Interviewer: The target is the CRISPR-associated endoribonuclease Cas2 from Bacillota: MLVLVVYDINTKFKHGEKRLLKIGQKCHSYGRRVQNSTYECIVDQSEYLKLKKAILDIIEMEVDSVRFYNLGKNYRTKIEVYGLDNGIDVDDNLIF

The starting antibody Fv, with its heavy chain (HC) and light chain (LC) each numbered sequentially, is: VH: QVQLQESGPGLVKPSETLSLTCTVSGFSVEFFVHHWVRQAPGKGLEWLGVILDEDETFYNTPFTSRLTISVDTSKNQFSLKLSSVTAADTAVYYCARSKSAILYHWGQGTLVTVSS VL: EIVLTQSPDFQSVTPKEKVTITCRASQSVGIALHWYQQKPDQSPKLLIKHVDTLLSGIPSRFSGSGSGTDFTLTINSLEAEDAATYYCQQGIKRPLTFGQGTKLEIK

Co-folded model of the target and the binder:
């Protein structure tokens, strides 16, 4: 299934830049970055729970936010992309 | 090993201000957020508020007009003041520390009795 | 505010039996649901975070389950030292809230 992970980390609060880096690294293990602080992750139920717990252990609930959108297995019909479709951080292979 | 210890007067008169200090000892490389929680005798746990830094605090709704939480970072101390107390404020007061809104470390608690 | 309702309020139990405590949230808390043990005259102690993750040093007879609004703490084969009051706590929204507590006593 595809899970969209969208996060907003308060980098001005204690260790915020480190938390931002760690969250990106965890999401990258399961998917690709499609926007700033937005990952599309392909996971099964076990992987989803593991990812969710890892992210929740990183964030500070008082100053950070994270959203998980479960688009299910038939996610391709639920996504429209206009303009630049840039998953470059996940895949540096550019096709001419 | 991290330890938290509450201190302050155990008896406070009605209408006066309850004042407590939490002293944090021991070393931790992780950053934790500080809370106050209380427990009336024979009752459950009630969250009072949290302090993120010297200028950013959040209080539980019933306490917003009476509660002040502050921190002295140079001494690893944080304080609670609760004004205009009544018998309903008699409780064991705990300081606690969280990461990700999970209260990992608790002080031993101190009983404050509000009585004439 | 998110209200957590525990059941039962009190239970007298025989050693070695299985004990089940429930916590119901008035709205979804996802997996931001944690369990604490409080023995008489002691401060609370964190047992389980994120529904089912046991803290280091917590005996494996403790387990947790659930998600969203319905959660369960289970003690498989109760021991005498498990006589305590147990609290659930949600960490998804301010104010942080606790269940009213479940007191377990040994018969």
């Amino acid at each position: 299934m595809l899970v969209l992970v969208v996060y907003d980390i308060n980098t001005k609060f204690k260790h915020g830049e480190k938390r931002l880096l760690k969250i990106g690294q965890k999401c990258h293990s399961y998917g690709r970055r499609v926007q700033n602080s937005t990952y599309e992750c392909i996971v099964d139920q076990s992987e989803y729970l593991k990812l969710k717990k890892a992210i929740l252990d990183i964030i500070e609930m008082e100053v950070d936010s994270v959203r998980f959108y479960n688009l299910g297995k038939n996610y391709r019909t639920k996504i429209e992309v206009y303009g630049l479709d840039n998953g470059i951080d996940v895949d540096d292979n550019l096709i001419f | 090993q991290v330890q938290l210890q509450e201190s302050g007067p155990g008896l406070v008169k009605p209408s006066e201000t309850l004042s407590l200090t939490c002293t944090v000892s021991g070393f931790s490389v992780e950053f934790f957020v500080h809370h106050w929680v209380r427990q009336a005798p024979g009752k459950g746990l009630e969250w009072l508020g949290v302090i993120l830094d010297e200028d950013e605090t959040f209080y539980n709704t019933p306490f917003t007009s009476r509660l002040t939480i502050s921190v002295d970072t140079s001494k690893n101390q944080f304080s609670l003041k609760l004004s205009s107390v009544t018998a309903a404020d008699t409780a064991v007061y705990y300081c606690a520390r969280s990461k990700s809104a999970i209260l990992y470390h608790w002080g031993q608690g101190t009983l404050v009795t509000v009585s004439s | 505010e998110i209200v957590l309702t525990q059941s039962p309020d009190f239970q007298s139990v025989t050693p070695k039996e299985k004990v089940t405590i429930t916590c119901r949230a008035s709205q979804s808390v996802g997996i931001a649901l944690h369990w604490y043990q409080q023995k008489p005259d002691q401060s609370p102690k964190l047992l389980i975070k994120h529904v089912d993750t046991l803290l280091s040093g917590i005996p494996s007879r403790f387990s947790g389950s659930g998600s969203g609004t319905d959660f369960t703490l289970t003690i498989n084969s109760l021991e005498a030292e498990d006589a305590a009051t147990y609290y659930c706590q949600q960490g998804i929204k301010r104010p942080l809230t606790f269940g009213q507590g479940t007191k377990l006593e040994i018969k």

Designer: All the structures and binding effects we discuss are computed predictions, not measurements.

Interviewer: The first step is HC A101R, in CDR-H3, where the alanine rests against target M61. What happens?

Designer: The modelled interaction gets much stronger, and this becomes the working design. The arginine forms a salt bridge with target E62, while HC S100 gains hydrogen bonds to target E60 and M61. LC H50 loses contact with target D57. Pairing a positive charge with the acidic loop probably helps seat CDR-H3 against it.

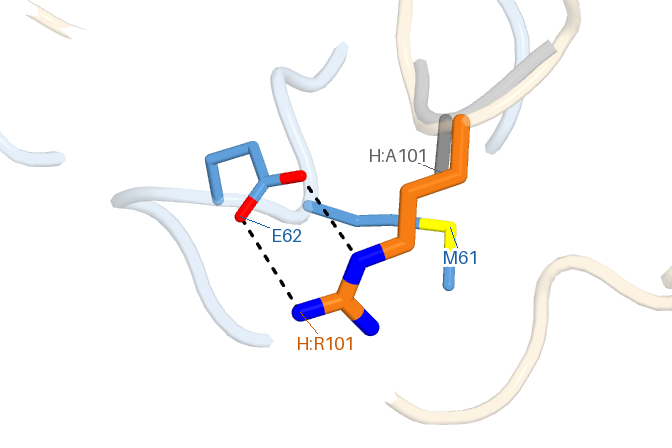
HC A101R is shown with the old side chain in gray, the new one in orange, and target M61 and E62 in blue. These views use one predicted model apiece and draw its polar contacts as dashes; only those that persist from model to model count as bonds in the text.

Interviewer: LC R94, in CDR-L3, also has a salt bridge to target E62. What does LC R94Y do?

Designer: It brings a large predicted loss, so the arginine stays. The complex cannot be modelled reliably, leaving no new contacts to interpret. Tyrosine lacks the charge to pair with glutamate, which is the likely cause.

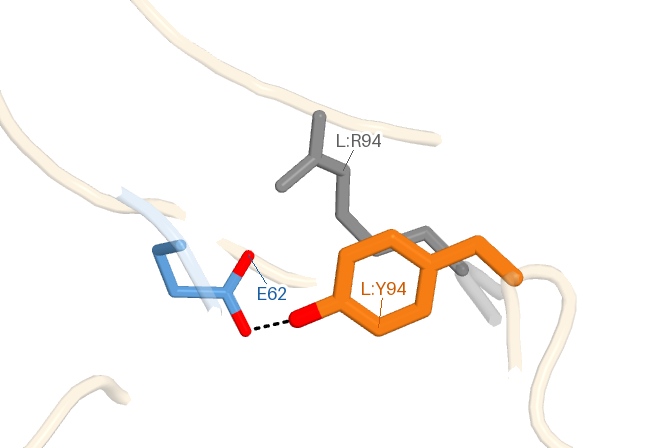
LC R94Y is shown beside target E62.

Interviewer: HC R101K swaps the other arginine bridging to target E62 for lysine. How does that compare?

Designer: Predicted affinity decreases sharply, and no trustworthy binding arrangement emerges. Positive charge alone seems insufficient: arginine's longer reach and flat guanidinium group may be needed to engage the carboxylate. The working design keeps HC R101.

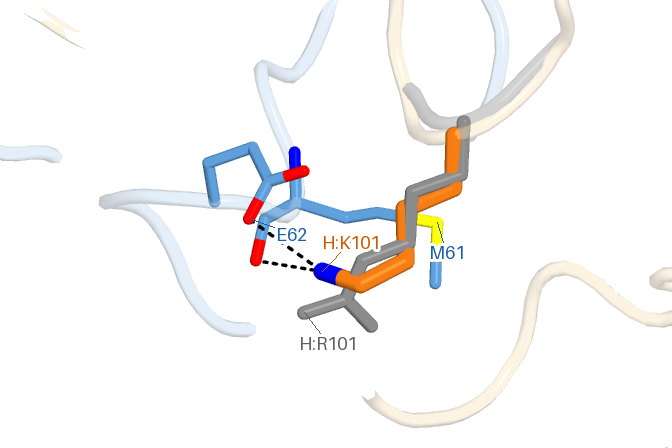
HC R101K appears with target M61 and E62.

Interviewer: In CDR-H1, HC F31 lies against target F13 and K14. What about HC F31I?

Designer: It is predicted to be tolerated, with no clear benefit, and is not adopted. Isoleucine contacts target K14 and H15, while HC L52 loses touch with target F13. An aromatic ring is apparently dispensable at this binder position.

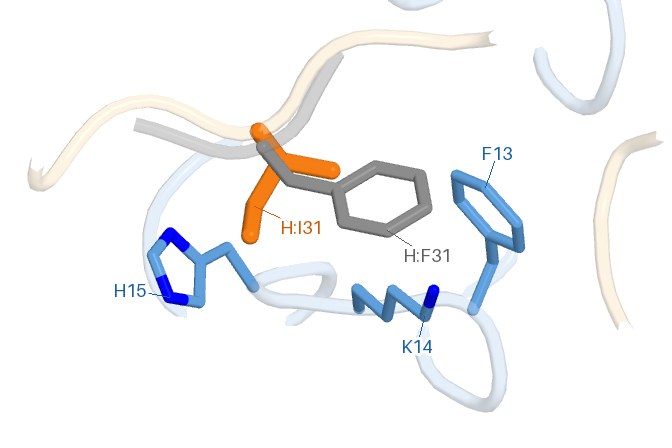
HC F31I is shown near target F13, K14 and H15.

Interviewer: LC T53I replaces a CDR-L2 threonine that hydrogen-bonds to target K53. What is the effect?

Designer: The modelled interaction gets weaker, so threonine remains. Isoleucine touches the lysine but cannot make the hydrogen bond. HC S100 also loses its bond to the backbone of target M61, and LC I31 its contact with target L49, so the cost may come from a wider shift in fit.

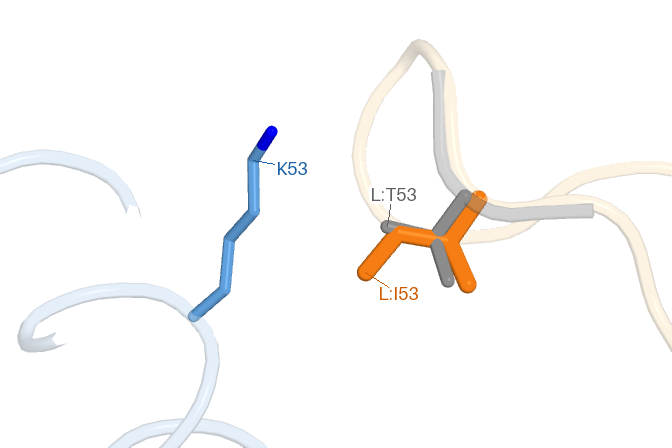
LC T53I is drawn with target K53.

Interviewer: Next door, LC D52 forms a salt bridge with target K53. How does LC D52P fare?

Designer: It is predicted to be severely damaging and is dropped. The binder's placement becomes too uncertain to describe. Proline removes the negative charge and restricts the loop's backbone, and either could contribute.

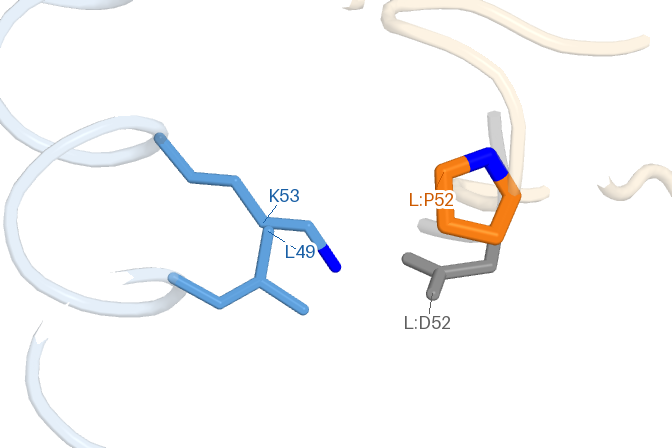
LC D52P is shown with target L49 and K53.

Interviewer: HC F31D returns to the phenylalanine that contacts target F13 and K14. What does aspartate do there?

Designer: Predicted affinity increases, and the substitution joins the working design. The aspartate only grazes target K14 and H15, but HC E30 and HC F32 gain backbone hydrogen bonds to target K14, and HC V33 meets target F13. LC I31 loses contact with target K53. A small acidic residue may suit the nearby lysine and let CDR-H1 settle closer.

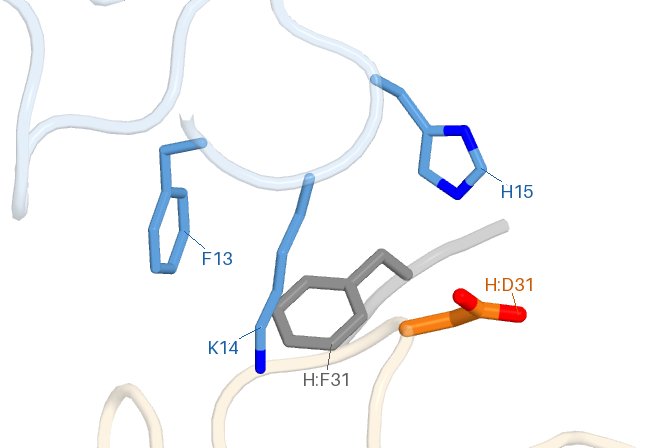
HC F31D appears alongside target F13, K14 and H15.

Interviewer: And HC F32Y, at the neighbor whose backbone now bonds to target K14?

Designer: Predicted affinity is essentially unchanged, so phenylalanine stays. Tyrosine keeps the same hydrogen bond, which runs through the backbone and presumably gains nothing from an added side-chain hydroxyl.

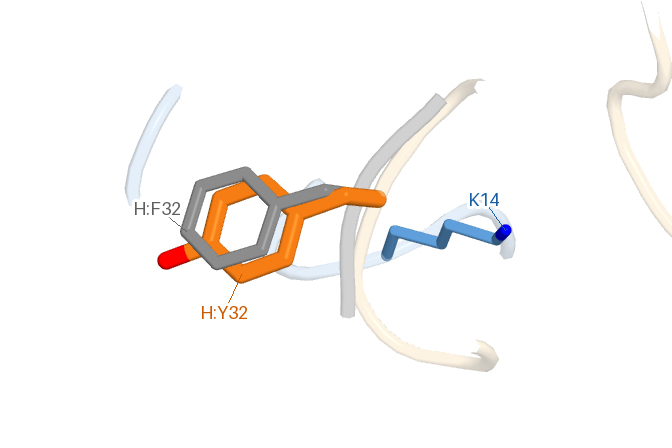
HC F32Y is shown next to target K14.

Interviewer: LC D52Q puts glutamine in place of the aspartate paired with target K53. What follows?

Designer: A predicted loss, and the aspartate is retained. Glutamine still touches the lysine, but the salt bridge is gone. Since glutamine lacks proline's backbone restriction, this suggests that the charge itself matters.

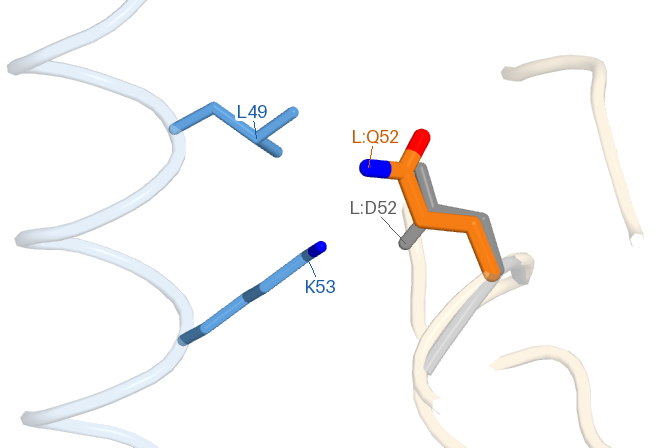
LC D52Q is drawn near target L49 and K53.

Interviewer: HC V33, in CDR-H1, sits against target F13. What comes of HC V33I?

Designer: The modelled interaction holds about steady, and the working design keeps valine. Isoleucine maintains that contact and also reaches target E60 and E62. Touching charged residues with an extra nonpolar carbon probably offers little.

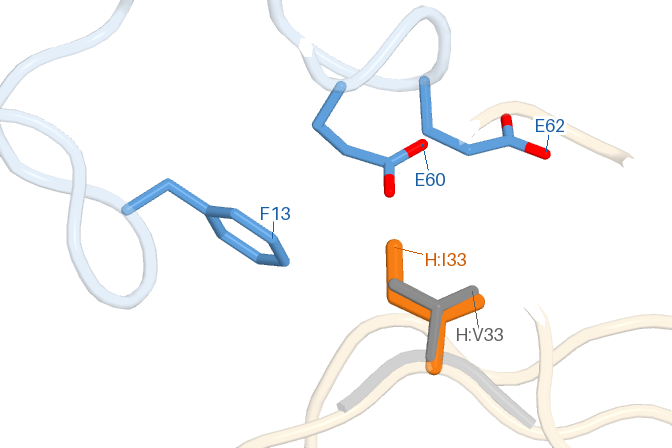
HC V33I is shown with target F13, E60 and E62.

Interviewer: In CDR-H2, HC V50 only brushes target E62. How does HC V50Q turn out?

Designer: Predicted affinity decreases, so it is set aside. Glutamine hydrogen-bonds to target E62, and HC V33 gains contact with that glutamate too, so the contacts do not explain the result. Fitting a longer, polar side chain here may cost more than the bond returns.

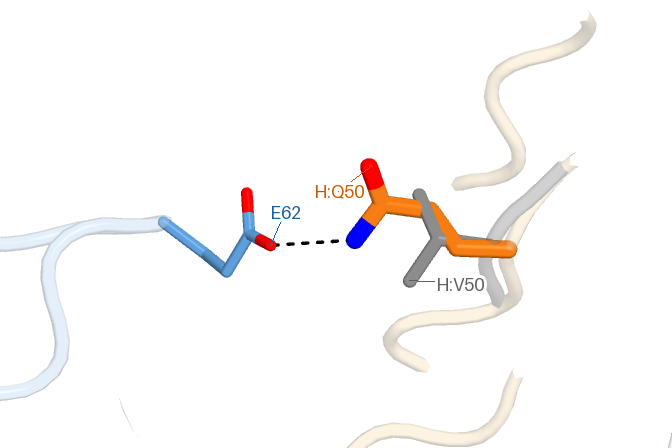
HC V50Q appears beside target E62.

Interviewer: The next step is HC R101V + LC H50L. The arginine bridges to target E62, and the CDR-L2 histidine lies against target K53 and L56. What do they do together?

Designer: The modelled interaction gets far weaker, with no dependable structure for the complex, and neither is kept. Losing the salt bridge is a plausible cause, but the histidine substitution's share cannot be separated out.

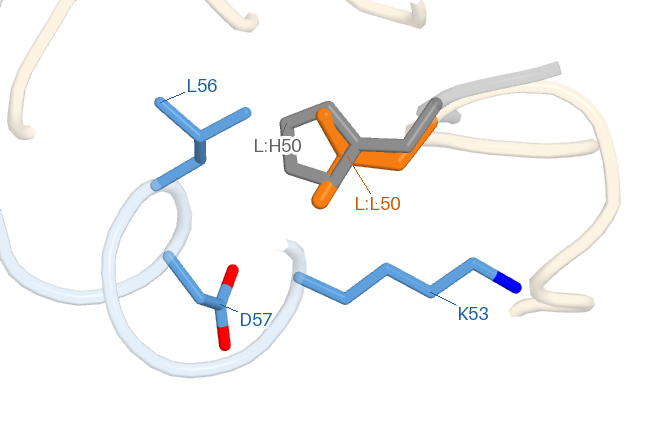
LC H50L is shown with target K53, L56 and D57.

Interviewer: Another pair is HC K99H + LC A32V. The CDR-H3 lysine hydrogen-bonds to the backbone of target D57 and I58, while the CDR-L1 alanine has no consistent target contact. What do these do?

Designer: Together they give a predicted gain, and both enter the working design. Histidine bonds to the backbone of target D57 and I59 and rests against target E60. Valine reaches target M61. LC I31 regains target K53, and LC H50 regains target D57. A snugger fit where the target's helix meets its loop may explain it, though neither substitution can be credited alone.

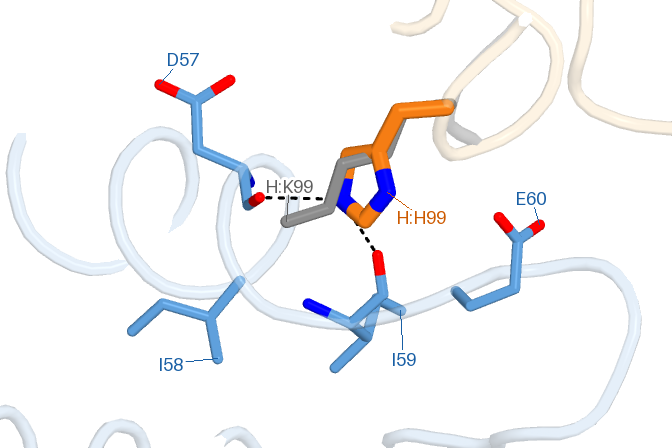
HC K99H is drawn with target D57, I58, I59 and E60.

Interviewer: What about LC D52W, exchanging the salt-bridge partner of target K53 for tryptophan?

Designer: That is predicted to be damaging, and aspartate stays. The ring lies against the lysine, and LC I31 loses target L49. As with glutamine, neutral contact seems a poor replacement for a charge pair.

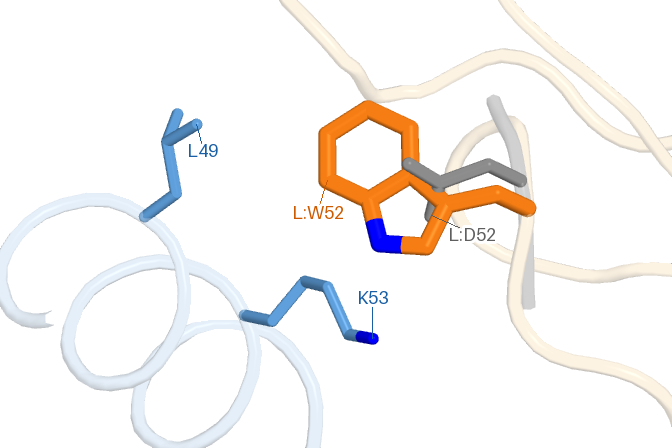
LC D52W appears with target L49 and K53.

Interviewer: HC R101 now touches target M61 as well as bridging to target E62. What happens with HC R101Q?

Designer: The modelled interaction weakens, so arginine is kept. Glutamine touches both residues without the salt bridge. New hydrogen bonds link HC H99 to target E60 and HC Y104 to target D57, but HC H99 and HC S100 lose some packing. Given the lysine result, this site probably favors arginine's shape and charge together.

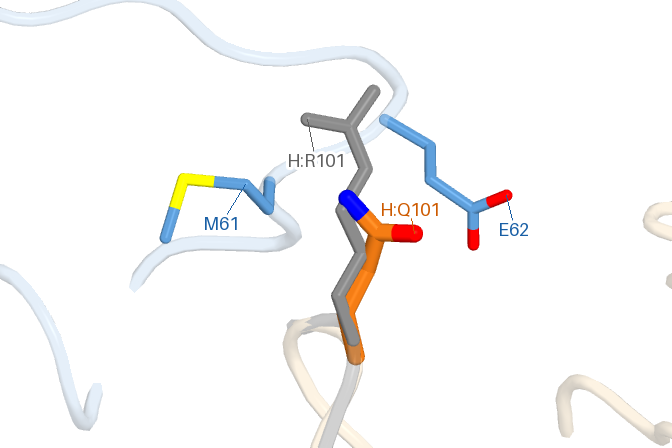
HC R101Q is shown near target M61 and E62.

Interviewer: LC G91, in CDR-L3, makes only glancing contact with target M61. And LC G91S?

Designer: There is no appreciable predicted change, and glycine remains. Serine is just as peripheral, and LC V32 loses its contact with target M61. That hints that the valine's contact is not crucial in itself.

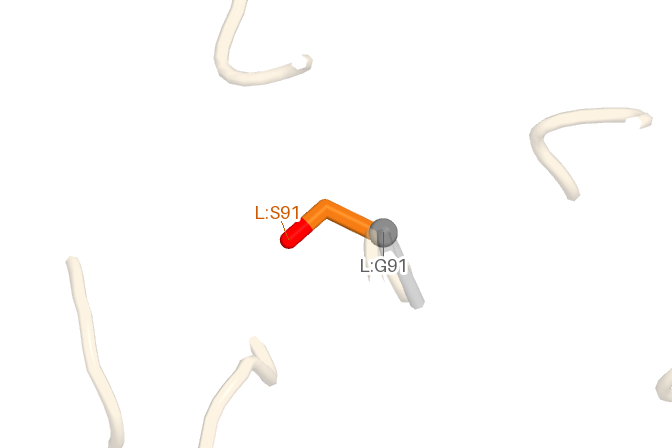
LC G91S is shown with no target residue close enough to be drawn.

Interviewer: By now LC T53 only skims target K53. How does LC T53W compare?

Designer: It is predicted to be tolerated, without improving enough to be adopted. Tryptophan leans on target D57. Isoleucine replaced this threonine when it still made a hydrogen bond, so the differing outcomes may reflect the changed surroundings as well as the side chains.

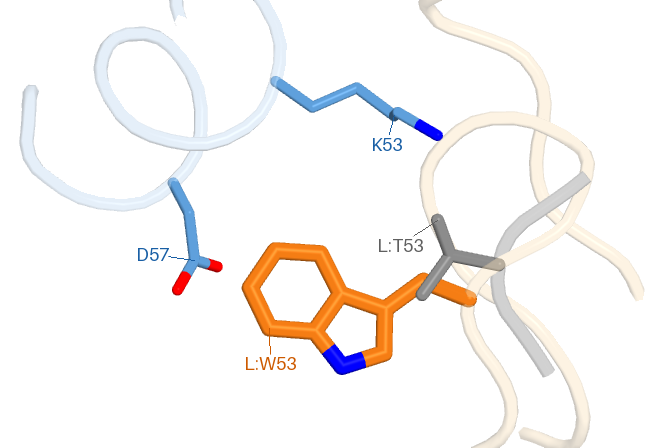
LC T53W is drawn beside target K53 and D57.

Interviewer: HC D31T changes the aspartate that lightly touches target K14 and H15. What is the result?

Designer: Predicted affinity decreases, and aspartate is retained. Threonine makes similarly faint contact, while LC I31 loses target K53. The local contacts explain little, but a longer-range attraction to target K14 would fit aspartate's edge over threonine, phenylalanine and isoleucine.

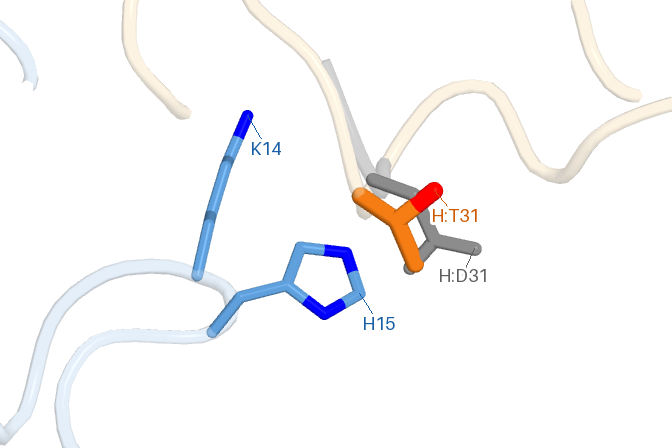
HC D31T is shown with target K14 and H15.

Interviewer: Which design comes out best overall?

Designer: The one carrying HC F31D + HC K99H + HC A101R + LC A32V. Its modelled interaction is far stronger than the starting design's, and its interface is predicted with confidence. The sequence is: VH: QVQLQESGPGLVKPSETLSLTCTVSGFSVEDFVHHWVRQAPGKGLEWLGVILDEDETFYNTPFTSRLTISVDTSKNQFSLKLSSVTAADTAVYYCARSHSRILYHWGQGTLVTVSS VL: EIVLTQSPDFQSVTPKEKVTITCRASQSVGIVLHWYQQKPDQSPKLLIKHVDTLLSGIPSRFSGSGSGTDFTLTINSLEAEDAATYYCQQGIKRPLTFGQGTKLEIK

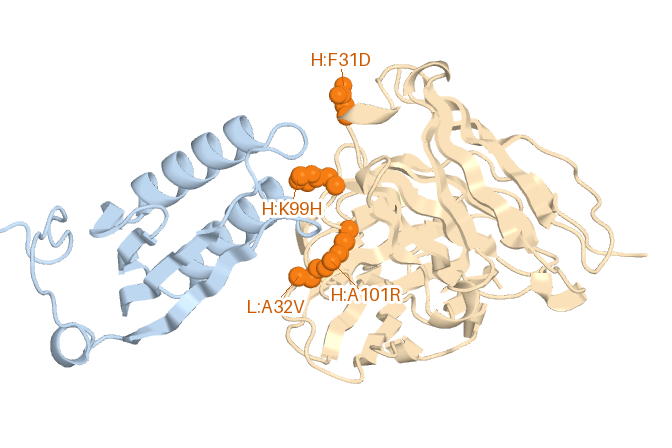
The whole final complex is shown with the target in pale blue, the binder in pale orange, and side chains that differ from the start as orange spheres.

Interviewer: So what does this target want from a binder?

Designer: The predictions favor well-placed charge pairs: arginines at HC 101 and LC 94 for target E62, and aspartate at LC 52 for target K53. Along the target helix, LC K49 also pairs with target D57, and LC I31 covers target L49 and L56, though neither binder position is varied here.

They also favor close loop contacts. HC H99 and HC S100 hydrogen-bond to the target backbone between D57 and M61, with the histidine supported only in combination with LC V32. Aspartate is preferred at HC 31, where the neighboring backbone bonds to target K14 and nonpolar HC V33 and HC L52 meet target F13.

The predictions argue against neutral replacements at HC 101, LC 94 or LC 52, and against lysine at HC 101, glutamine at HC 50 and isoleucine at LC 53. Extra bulk at HC 32, HC 33 or LC 91 brings no predicted gain, even where it adds contacts.